Scientist: The target is the epsilon subunit of ATP synthase F1 from an unclassified Spiroplasma. The site spans several strands and nearby loops, mixing aromatic and acidic side chains.

The target sequence is: MSIKLKIITPLEIFFDDDVEIVTVKTTEGYIGILEQHIPIVANLEIAQMFVKQHKKTYKLLISSGILYSTKKEVKILTDYIEYDDKAKDHLLQLAKDRHTKMTNF

The starting antibody Fv is: VH: EVQLVESGGGLVKPGGSLKLSCAASGFIVGHHWISWVRQTPEKRLEWVATIDNIGGDTYYPDSVKGRFTISRDNAKNSLYLQMSSLRSEDTAMYYCARIKNPFPPYLFMGYWGQGTSVTVSS VL: EIVLTQSPALMAASPGEKVTITCSVSLSIDDDELFWYQQKSETSPKPWIYGASKLNSGVPVRFSGSGSGTSYSLTISSMEAEDAATYYCQQTKNFRWTFGGGTKLEIK

The two are predicted to dock like this:
Amino acid sequence: MSIKLKIITPLEIFFDDDVEIVTVKTTEGYIGILEQHIPIVANLEIAQMFVKQHKKTYKLLISSGILYSTKKEVKILTDYIEYDDKAKDHLLQLAKDRHTKMTNF
Amino acid sequence: EVQLVESGGGLVKPGGSLKLSCAASGFIVGHHWISWVRQTPEKRLEWVATIDNIGGDTYYPDSVKGRFTISRDNAKNSLYLQMSSLRSEDTAMYYCARIKNPFPPYLFMGYWGQGTSVTVSS
Amino acid sequence: EIVLTQSPALMAASPGEKVTITCSVSLSIDDDELFWYQQKSETSPKPWIYGASKLNSGVPVRFSGSGSGTSYSLTISSMEAEDAATYYCQQTKNFRWTFGGGTKLEIK
Repeated sequence: MSIKLKIITPLEIFFDDDVEIVTVKTTEGYIGILEQHIPIVANLEIAQMFVKQHKKTYKLLISSGILYSTKKEVKILTDYIEYDDKAKDHLLQLAKDRHTKMTNF
Repeated sequence: EVQLVESGGGLVKPGGSLKLSCAASGFIVGHHWISWVRQTPEKRLEWVATIDNIGGDTYYPDSVKGRFTISRDNAKNSLYLQMSSLRSEDTAMYYCARIKNPFPPYLFMGYWGQGTSVTVSS
Repeated sequence: EIVLTQSPALMAASPGEKVTITCSVSLSIDDDELFWYQQKSETSPKPWIYGASKLNSGVPVRFSGSGSGTSYSLTISSMEAEDAATYYCQQTKNFRWTFGGGTKLEIK
């Protein structure tokens, strides 16, 4: 009833442990990944993600990235991930900065 | 690989102060929960401080609250334990330890340094 | 304050013997709040078992952890000389970390 989750950033291996469910937002919407999930590769959006471990669900904030999944393992490559609601302010500021640059000539 | 190296231990008189350092490599200290744990000459393990990854909140047992302060310096990827008003019962080997995962539920000390010795004696 | 009482404080076992070390907790805790560490002479504690029963990386499969509520145990199915060490349990309920007094396990 578990799948290995490995979350990697350029600076560290952020997380490497067994989890029950990983829920992420892809460009096609939210998906939940369990043990024996069909292998996928997906692009991740800047969003909240959820990890269920030992019957409890934890909320993380993640920047864009790539998810690779097999039947036994999920790997996530991302530039930014953090546990806590304050990381939400970083994502909002990043989105504002990108919007400002796109609206200039 | 995750590594933690403690320093700054030594001999100090009762009522004195000492600052311990923990140099971390292989991870970013601000993204993880980090604790200081001590082992007395009687081999008892005692938790003394934790700093979390959420806003840097700190936790202490009553025995050291008000005397010990855990802090971090992200630029140096380092942790500190400022100890003041030291007592003979603070004599111990002091370890820096990282909690295994960046979020609960397992607040398991999954990585330990080698320790630094503190002796409080007149 | 949650107190952990380990039993026995000291024991010896012959190679191949089954070993059981207990940890009694003064207040009921969840198994995700119970951990074990192994410490050999002159070294720092090694993370051993987490979530009461999950083996940390590199821990031999002859080790297991079990229990719930107020009673937890660490078991070695077949004692080996390298298992001689002191074992500590730990609980983490309400962001307070407390340790048991340790069980020193010797090889006969």

Colleague: Numbering runs sequentially along each chain. All structures and outcomes here are predicted, and none is measured.

Scientist: The first candidate combines heavy-chain N53V and light-chain D32N. N53 grazes target Y83, while D32 rests on target H54 and forms a salt bridge with K56.

Colleague: The pair is predicted to strengthen binding and becomes the best design so far. V53 packs against Y83, and N32 trades the salt bridge for a hydrogen bond to H54. Valine plausibly suits the aromatic ring, though either substitution could be responsible.

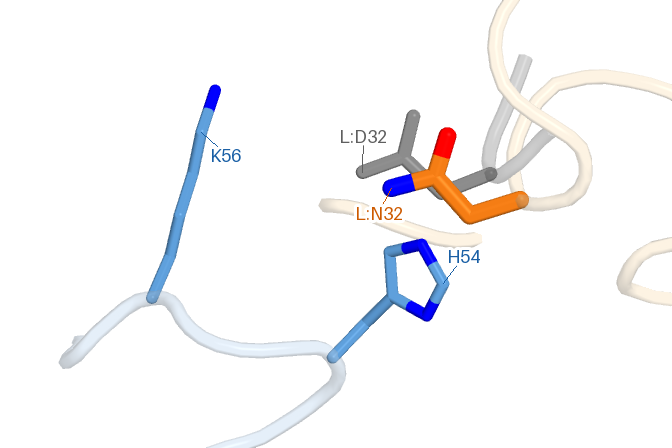
Light-chain D32N beside target H54 and K56, with the old side chain gray, the new one orange and target residues blue. Each close-up shows one of several predicted models, with close polar atoms joined by dashes; the text goes by what most predictions agree on, which may be fewer bonds.

Scientist: What about heavy-chain I28E and P104N? I28 lies against target L11 and E12, and P104 against Y58 and Y83. Their backbones hydrogen-bond to E12 and Y58, respectively.

Colleague: The modelled interaction gets much weaker, and no reliable placement emerges. Glutamate may be repelled by E12, and asparagine lacks proline's rigid, nonpolar ring.

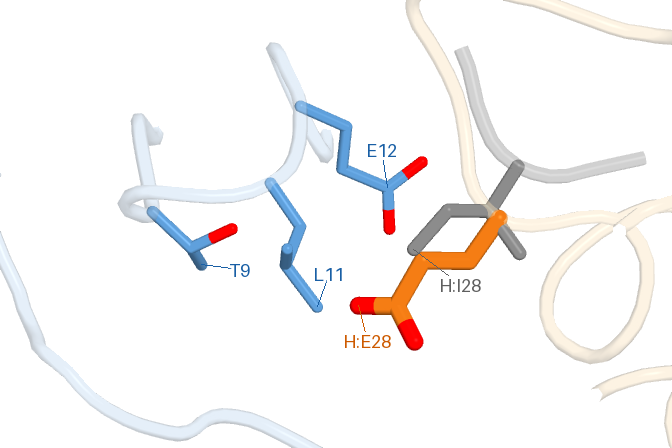
Heavy-chain I28E near target T9, L11 and E12.

Scientist: Take heavy-chain Y106N with light-chain N32P. Y106 touches target Q53, and N32 hydrogen-bonds to target H54.

Colleague: That is computed to be unfavorable. N106 bonds to target D17 instead, and P32 touches H54 but cannot donate a hydrogen bond. Heavy-chain P104 also loses Y83, and P105 loses Q53. New polar contacts around target D16 to D18 apparently fail to compensate.

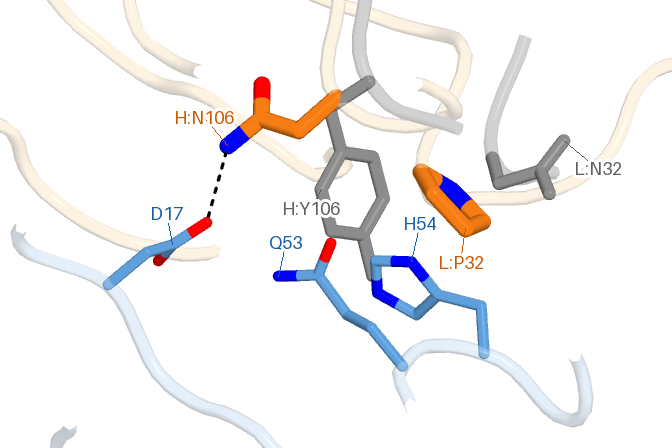
Heavy-chain Y106N and light-chain N32P with target D17, Q53 and H54.

Scientist: And heavy-chain F27Y with P104V? F27 contacts target E12, and P104 sits against the two tyrosines.

Colleague: They are predicted to weaken binding sharply, leaving the complex uncertain. Valine is nonpolar too, so proline's hold on loop shape may matter, but F27Y could contribute.

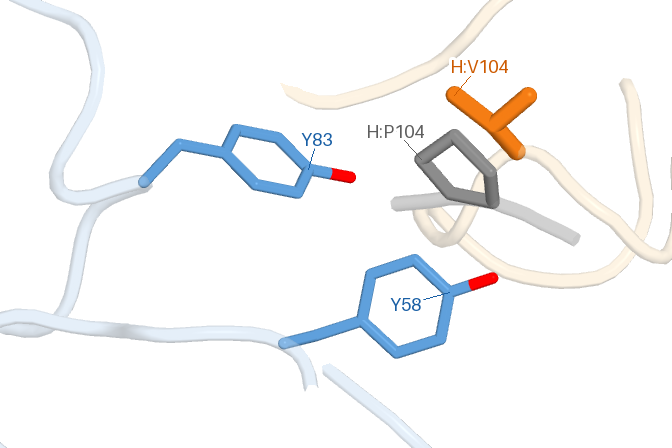
Heavy-chain P104V beside target Y58 and Y83.

Scientist: Next come heavy-chain N101T and P105A, plus light-chain K93E. N101 touches target F15 and hydrogen-bonds to D17, P105 meets Q53 and Y58, and K93 has no stable contact.

Colleague: The modelled interaction gets stronger, and all three carry forward. T101 keeps F15 without the D17 bond, and E93 stays out of contact. A105 retains both neighbors and adds a backbone hydrogen bond to Y58. Replacing proline frees a backbone NH, which might help, although no substitution is isolated.

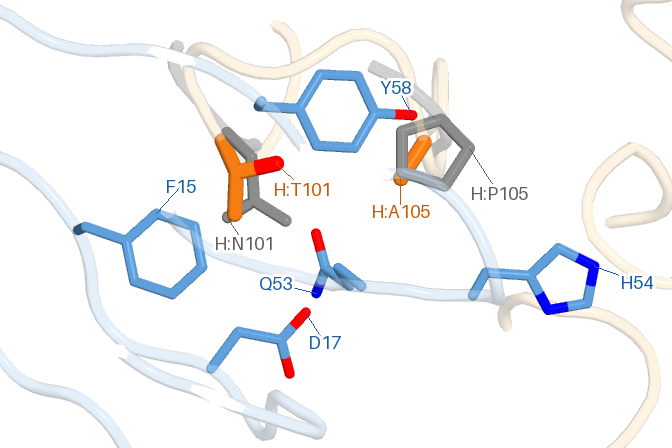
Heavy-chain P105A and N101T with target F15, D17, Q53 and Y58.

Scientist: How do heavy-chain G56P and light-chain Y50T fare? G56 has no lasting contact, while Y50 lies against target D17 and hydrogen-bonds to it.

Colleague: They are computed to be strongly unfavorable. Neither new residue holds the target, and heavy-chain A105 loses its Y58 bond. Threonine is probably too short to reach D17. Proline may also distort CDR-H2, where heavy-chain I54 loses target E82.

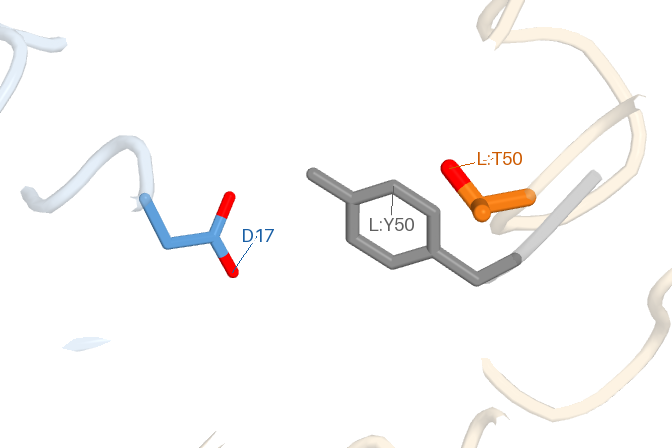
Light-chain Y50T near target D17.

Scientist: Consider heavy-chain F103L and P104I with light-chain D30R. F103 nestles among target F15, V51, Y58, L60 and Y83. P104 touches both tyrosines, and D30 hydrogen-bonds to target H54.

Colleague: Predicted binding weakens greatly, with no dependable arrangement of the partners. Leucine may underfill the hydrophobic pocket, but losing the proline or reversing the charge near H54 could also explain it.

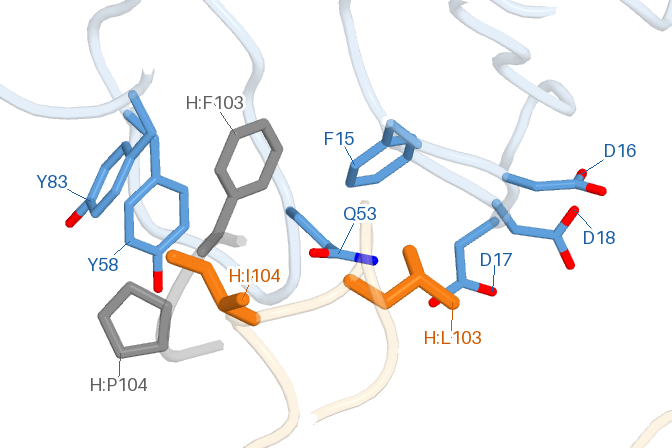
Heavy-chain F103L and P104I, overlaid on the earlier pose, near target F15, Q53, Y58 and Y83.

Scientist: What about heavy-chain D52S and I99L? Neither original residue touches the target consistently.

Colleague: The combination is computed to be favorable and becomes the best design so far. The new residues make no consistent contact either, but heavy-chain T101 now meets target D17 and P102 regains F15. The effect may be indirect, through the seating of CDR-H3.

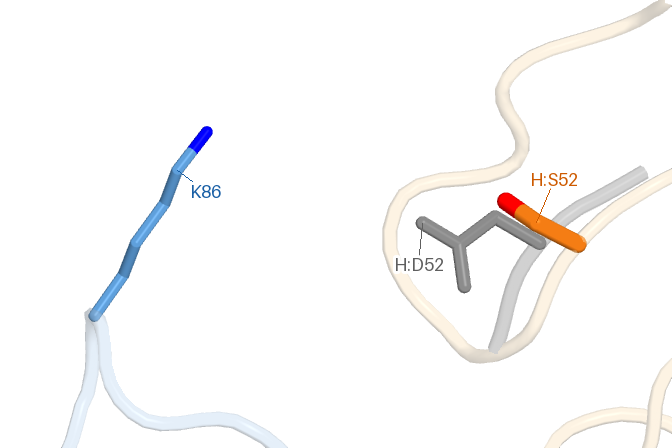
Heavy-chain D52S with target K86.

Scientist: Now heavy-chain F27Q, H31F and P104F. F27 skims target E12, H31 hydrogen-bonds to E12 and contacts F14, and P104 still meets the tyrosines.

Colleague: The modelled interaction is far weaker, and its geometry is unresolved. Phenylalanine cannot supply histidine's hydrogen bond and may crowd position 104. Every P104 replacement so far fares badly, though always alongside other substitutions.

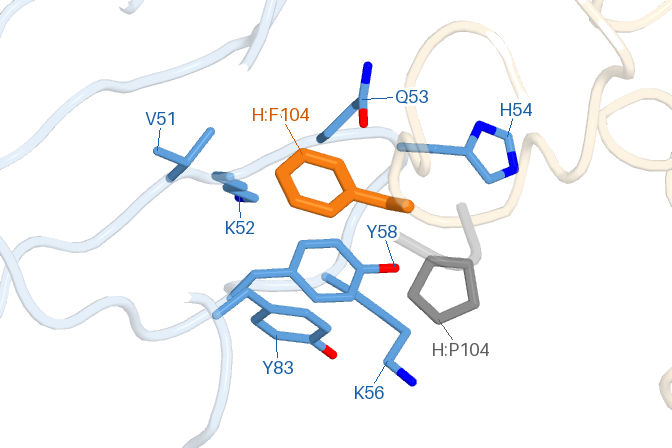
Heavy-chain P104F, overlaid on the earlier pose, near target Q53, Y58 and Y83.

Scientist: And heavy-chain I28L with K100M? I28 contacts target L11 and E12, and K100 brushes D16 and D17.

Colleague: These are predicted to weaken binding. L28 preserves isoleucine's contacts, and M100 only skims D17. Heavy-chain T101 loses D17 and P102 loses F15. Lysine's charge may help hold the loop near the aspartates, though leucine's different shape could matter too.

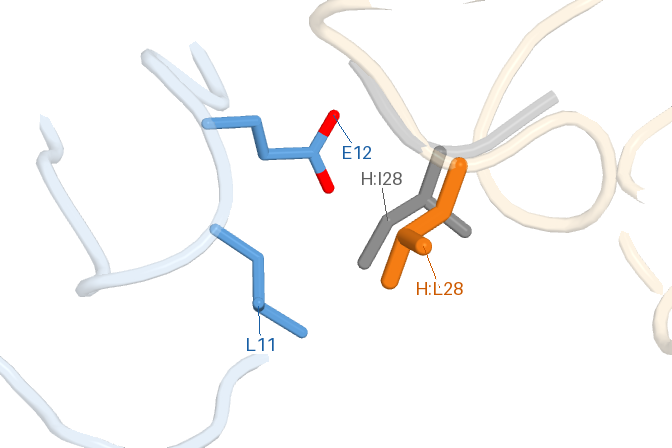
Heavy-chain I28L beside target L11 and E12.

Scientist: Another candidate has heavy-chain I28S and light-chain Y50R. I28 covers target L11 and E12, and Y50 bonds to D17.

Colleague: The computed result is very unfavorable. S28 keeps the backbone bond to E12 but loses the side-chain packing. R50 forms salt bridges with D17 and D18, which apparently cannot offset the packing lost at both positions.

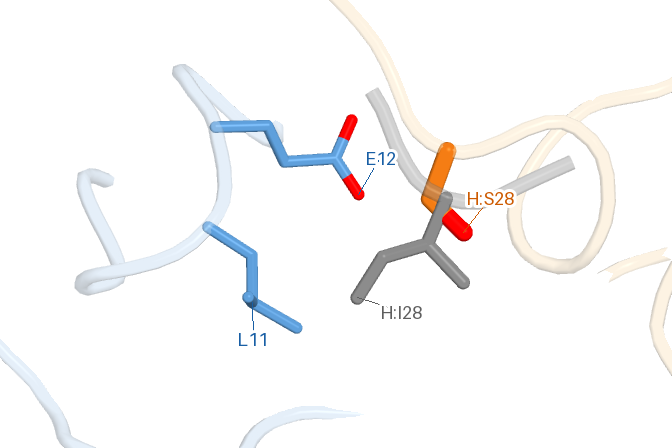
Heavy-chain I28S beside target L11 and E12.

Scientist: What happens with heavy-chain G26L and F103W? G26 lightly touches target L11 and E12, and F103 occupies the hydrophobic pocket.

Colleague: Predicted binding is essentially unchanged, so the best design so far stands. L26 stays peripheral. W103 keeps phenylalanine's contacts and adds a hydrogen bond to target Q53, while heavy-chain T101 loses D17. The pocket seems to accept a larger ring.

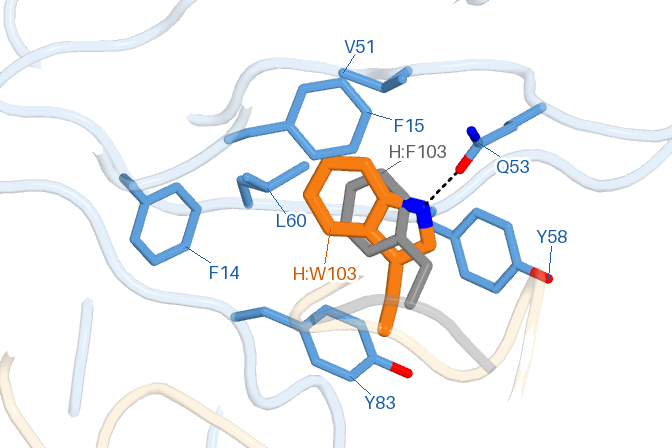
Heavy-chain F103W among target F15, V51, Q53, Y58, L60 and Y83.

Scientist: Then heavy-chain I28W and F103Y? I28 sits against target L11 and E12, and F103's pocket includes V51 and L60.

Colleague: The modelled interaction gets much weaker. W28 only grazes its neighbors and loses the backbone bond. Y103 hydrogen-bonds to target Q53 but leaves V51 and L60. Its hydroxyl may suit that nonpolar surface poorly, and tryptophan may be too bulky at 28.

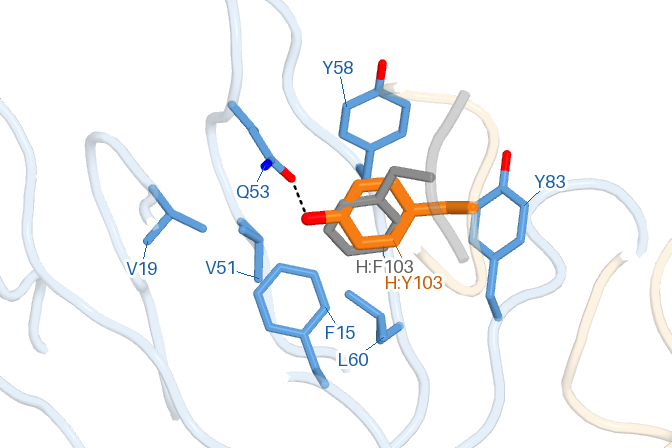
Heavy-chain F103Y with target F15, V51, Q53, Y58 and L60.

Scientist: Suppose F103Y comes with H31L and K100S, all heavy-chain. F103 fills the pocket, H31 meets target E12 and F14, and K100 brushes D16 and D17.

Colleague: That is predicted to weaken binding severely, with no trustworthy model of the complex. Beyond the added hydroxyl, it removes a hydrogen-bond donor and a positive charge facing acidic residues. Any of these could contribute.

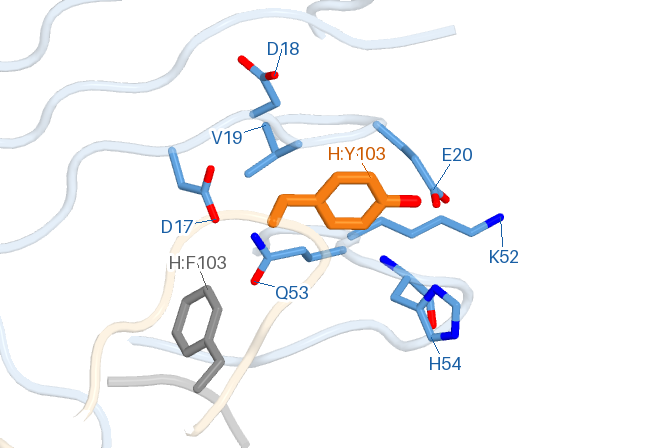
Heavy-chain F103Y, overlaid on the earlier pose, near target D17, V19 and Q53.

Scientist: What about heavy-chain V53N and L99A with light-chain D30E? V53 rests on target Y83, L99 has no stable contact, and D30 hydrogen-bonds to target H54.

Colleague: They are computed to be highly unfavorable. N53 merely skims Y83, E30 loses H54, and A99 remains out of contact. The direct losses offer a plausible reason, and alanine may also support CDR-H3 less well.

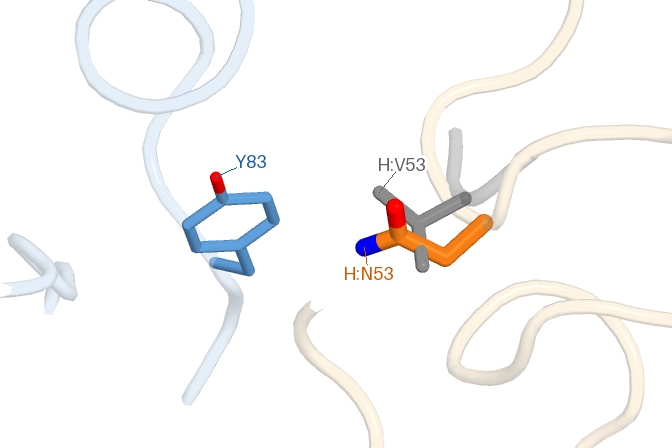
Heavy-chain V53N beside target Y83, with the earlier binder overlaid on the new pose.

Scientist: Which design is best overall?

Colleague: The one carrying heavy-chain D52S, N53V, I99L, N101T and P105A with light-chain D32N and K93E. It is predicted to bind far more strongly than the start, with a confidently modelled interface.

Its sequence is: VH: EVQLVESGGGLVKPGGSLKLSCAASGFIVGHHWISWVRQTPEKRLEWVATISVIGGDTYYPDSVKGRFTISRDNAKNSLYLQMSSLRSEDTAMYYCARLKTPFPAYLFMGYWGQGTSVTVSS VL: EIVLTQSPALMAASPGEKVTITCSVSLSIDDNELFWYQQKSETSPKPWIYGASKLNSGVPVRFSGSGSGTSYSLTISSMEAEDAATYYCQQTENFRWTFGGGTKLEIK

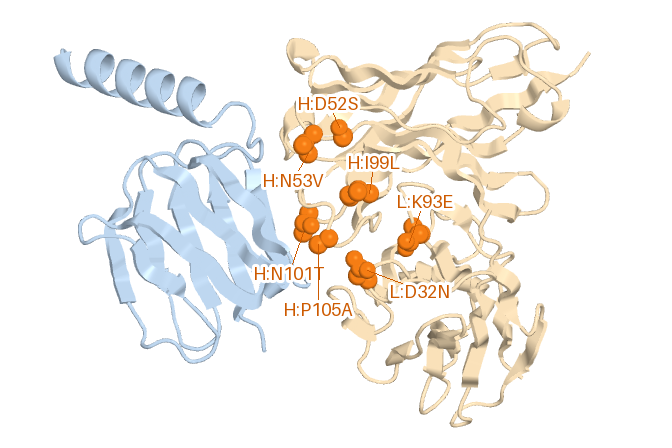
The final complex, with the target pale blue, the binder pale orange and side chains that differ from the start as orange spheres.

Scientist: So what does this target want from a binder?

Colleague: The predictions favor phenylalanine, or possibly tryptophan, at heavy-chain 103 among target F15, V51, Y58, L60 and Y83. Beside it, they favor proline at 104 and alanine at 105, whose backbone bonds to Y58. Elsewhere on the heavy chain, they favor isoleucine at 28 against L11 and E12, histidine at 31 bonding to E12, valine at 53 on Y83, and lysine at 100 near the aspartates. On the light chain, they favor tyrosine at 50 for target D17, with aspartate at 30 and asparagine at 32 beside H54.

Because the substitutions come in groups, each preference is an inference. The predictions argue against replacing heavy-chain P104, putting tyrosine at 103, making position 28 small, acidic or bulky, and giving up close packing to gain a salt bridge.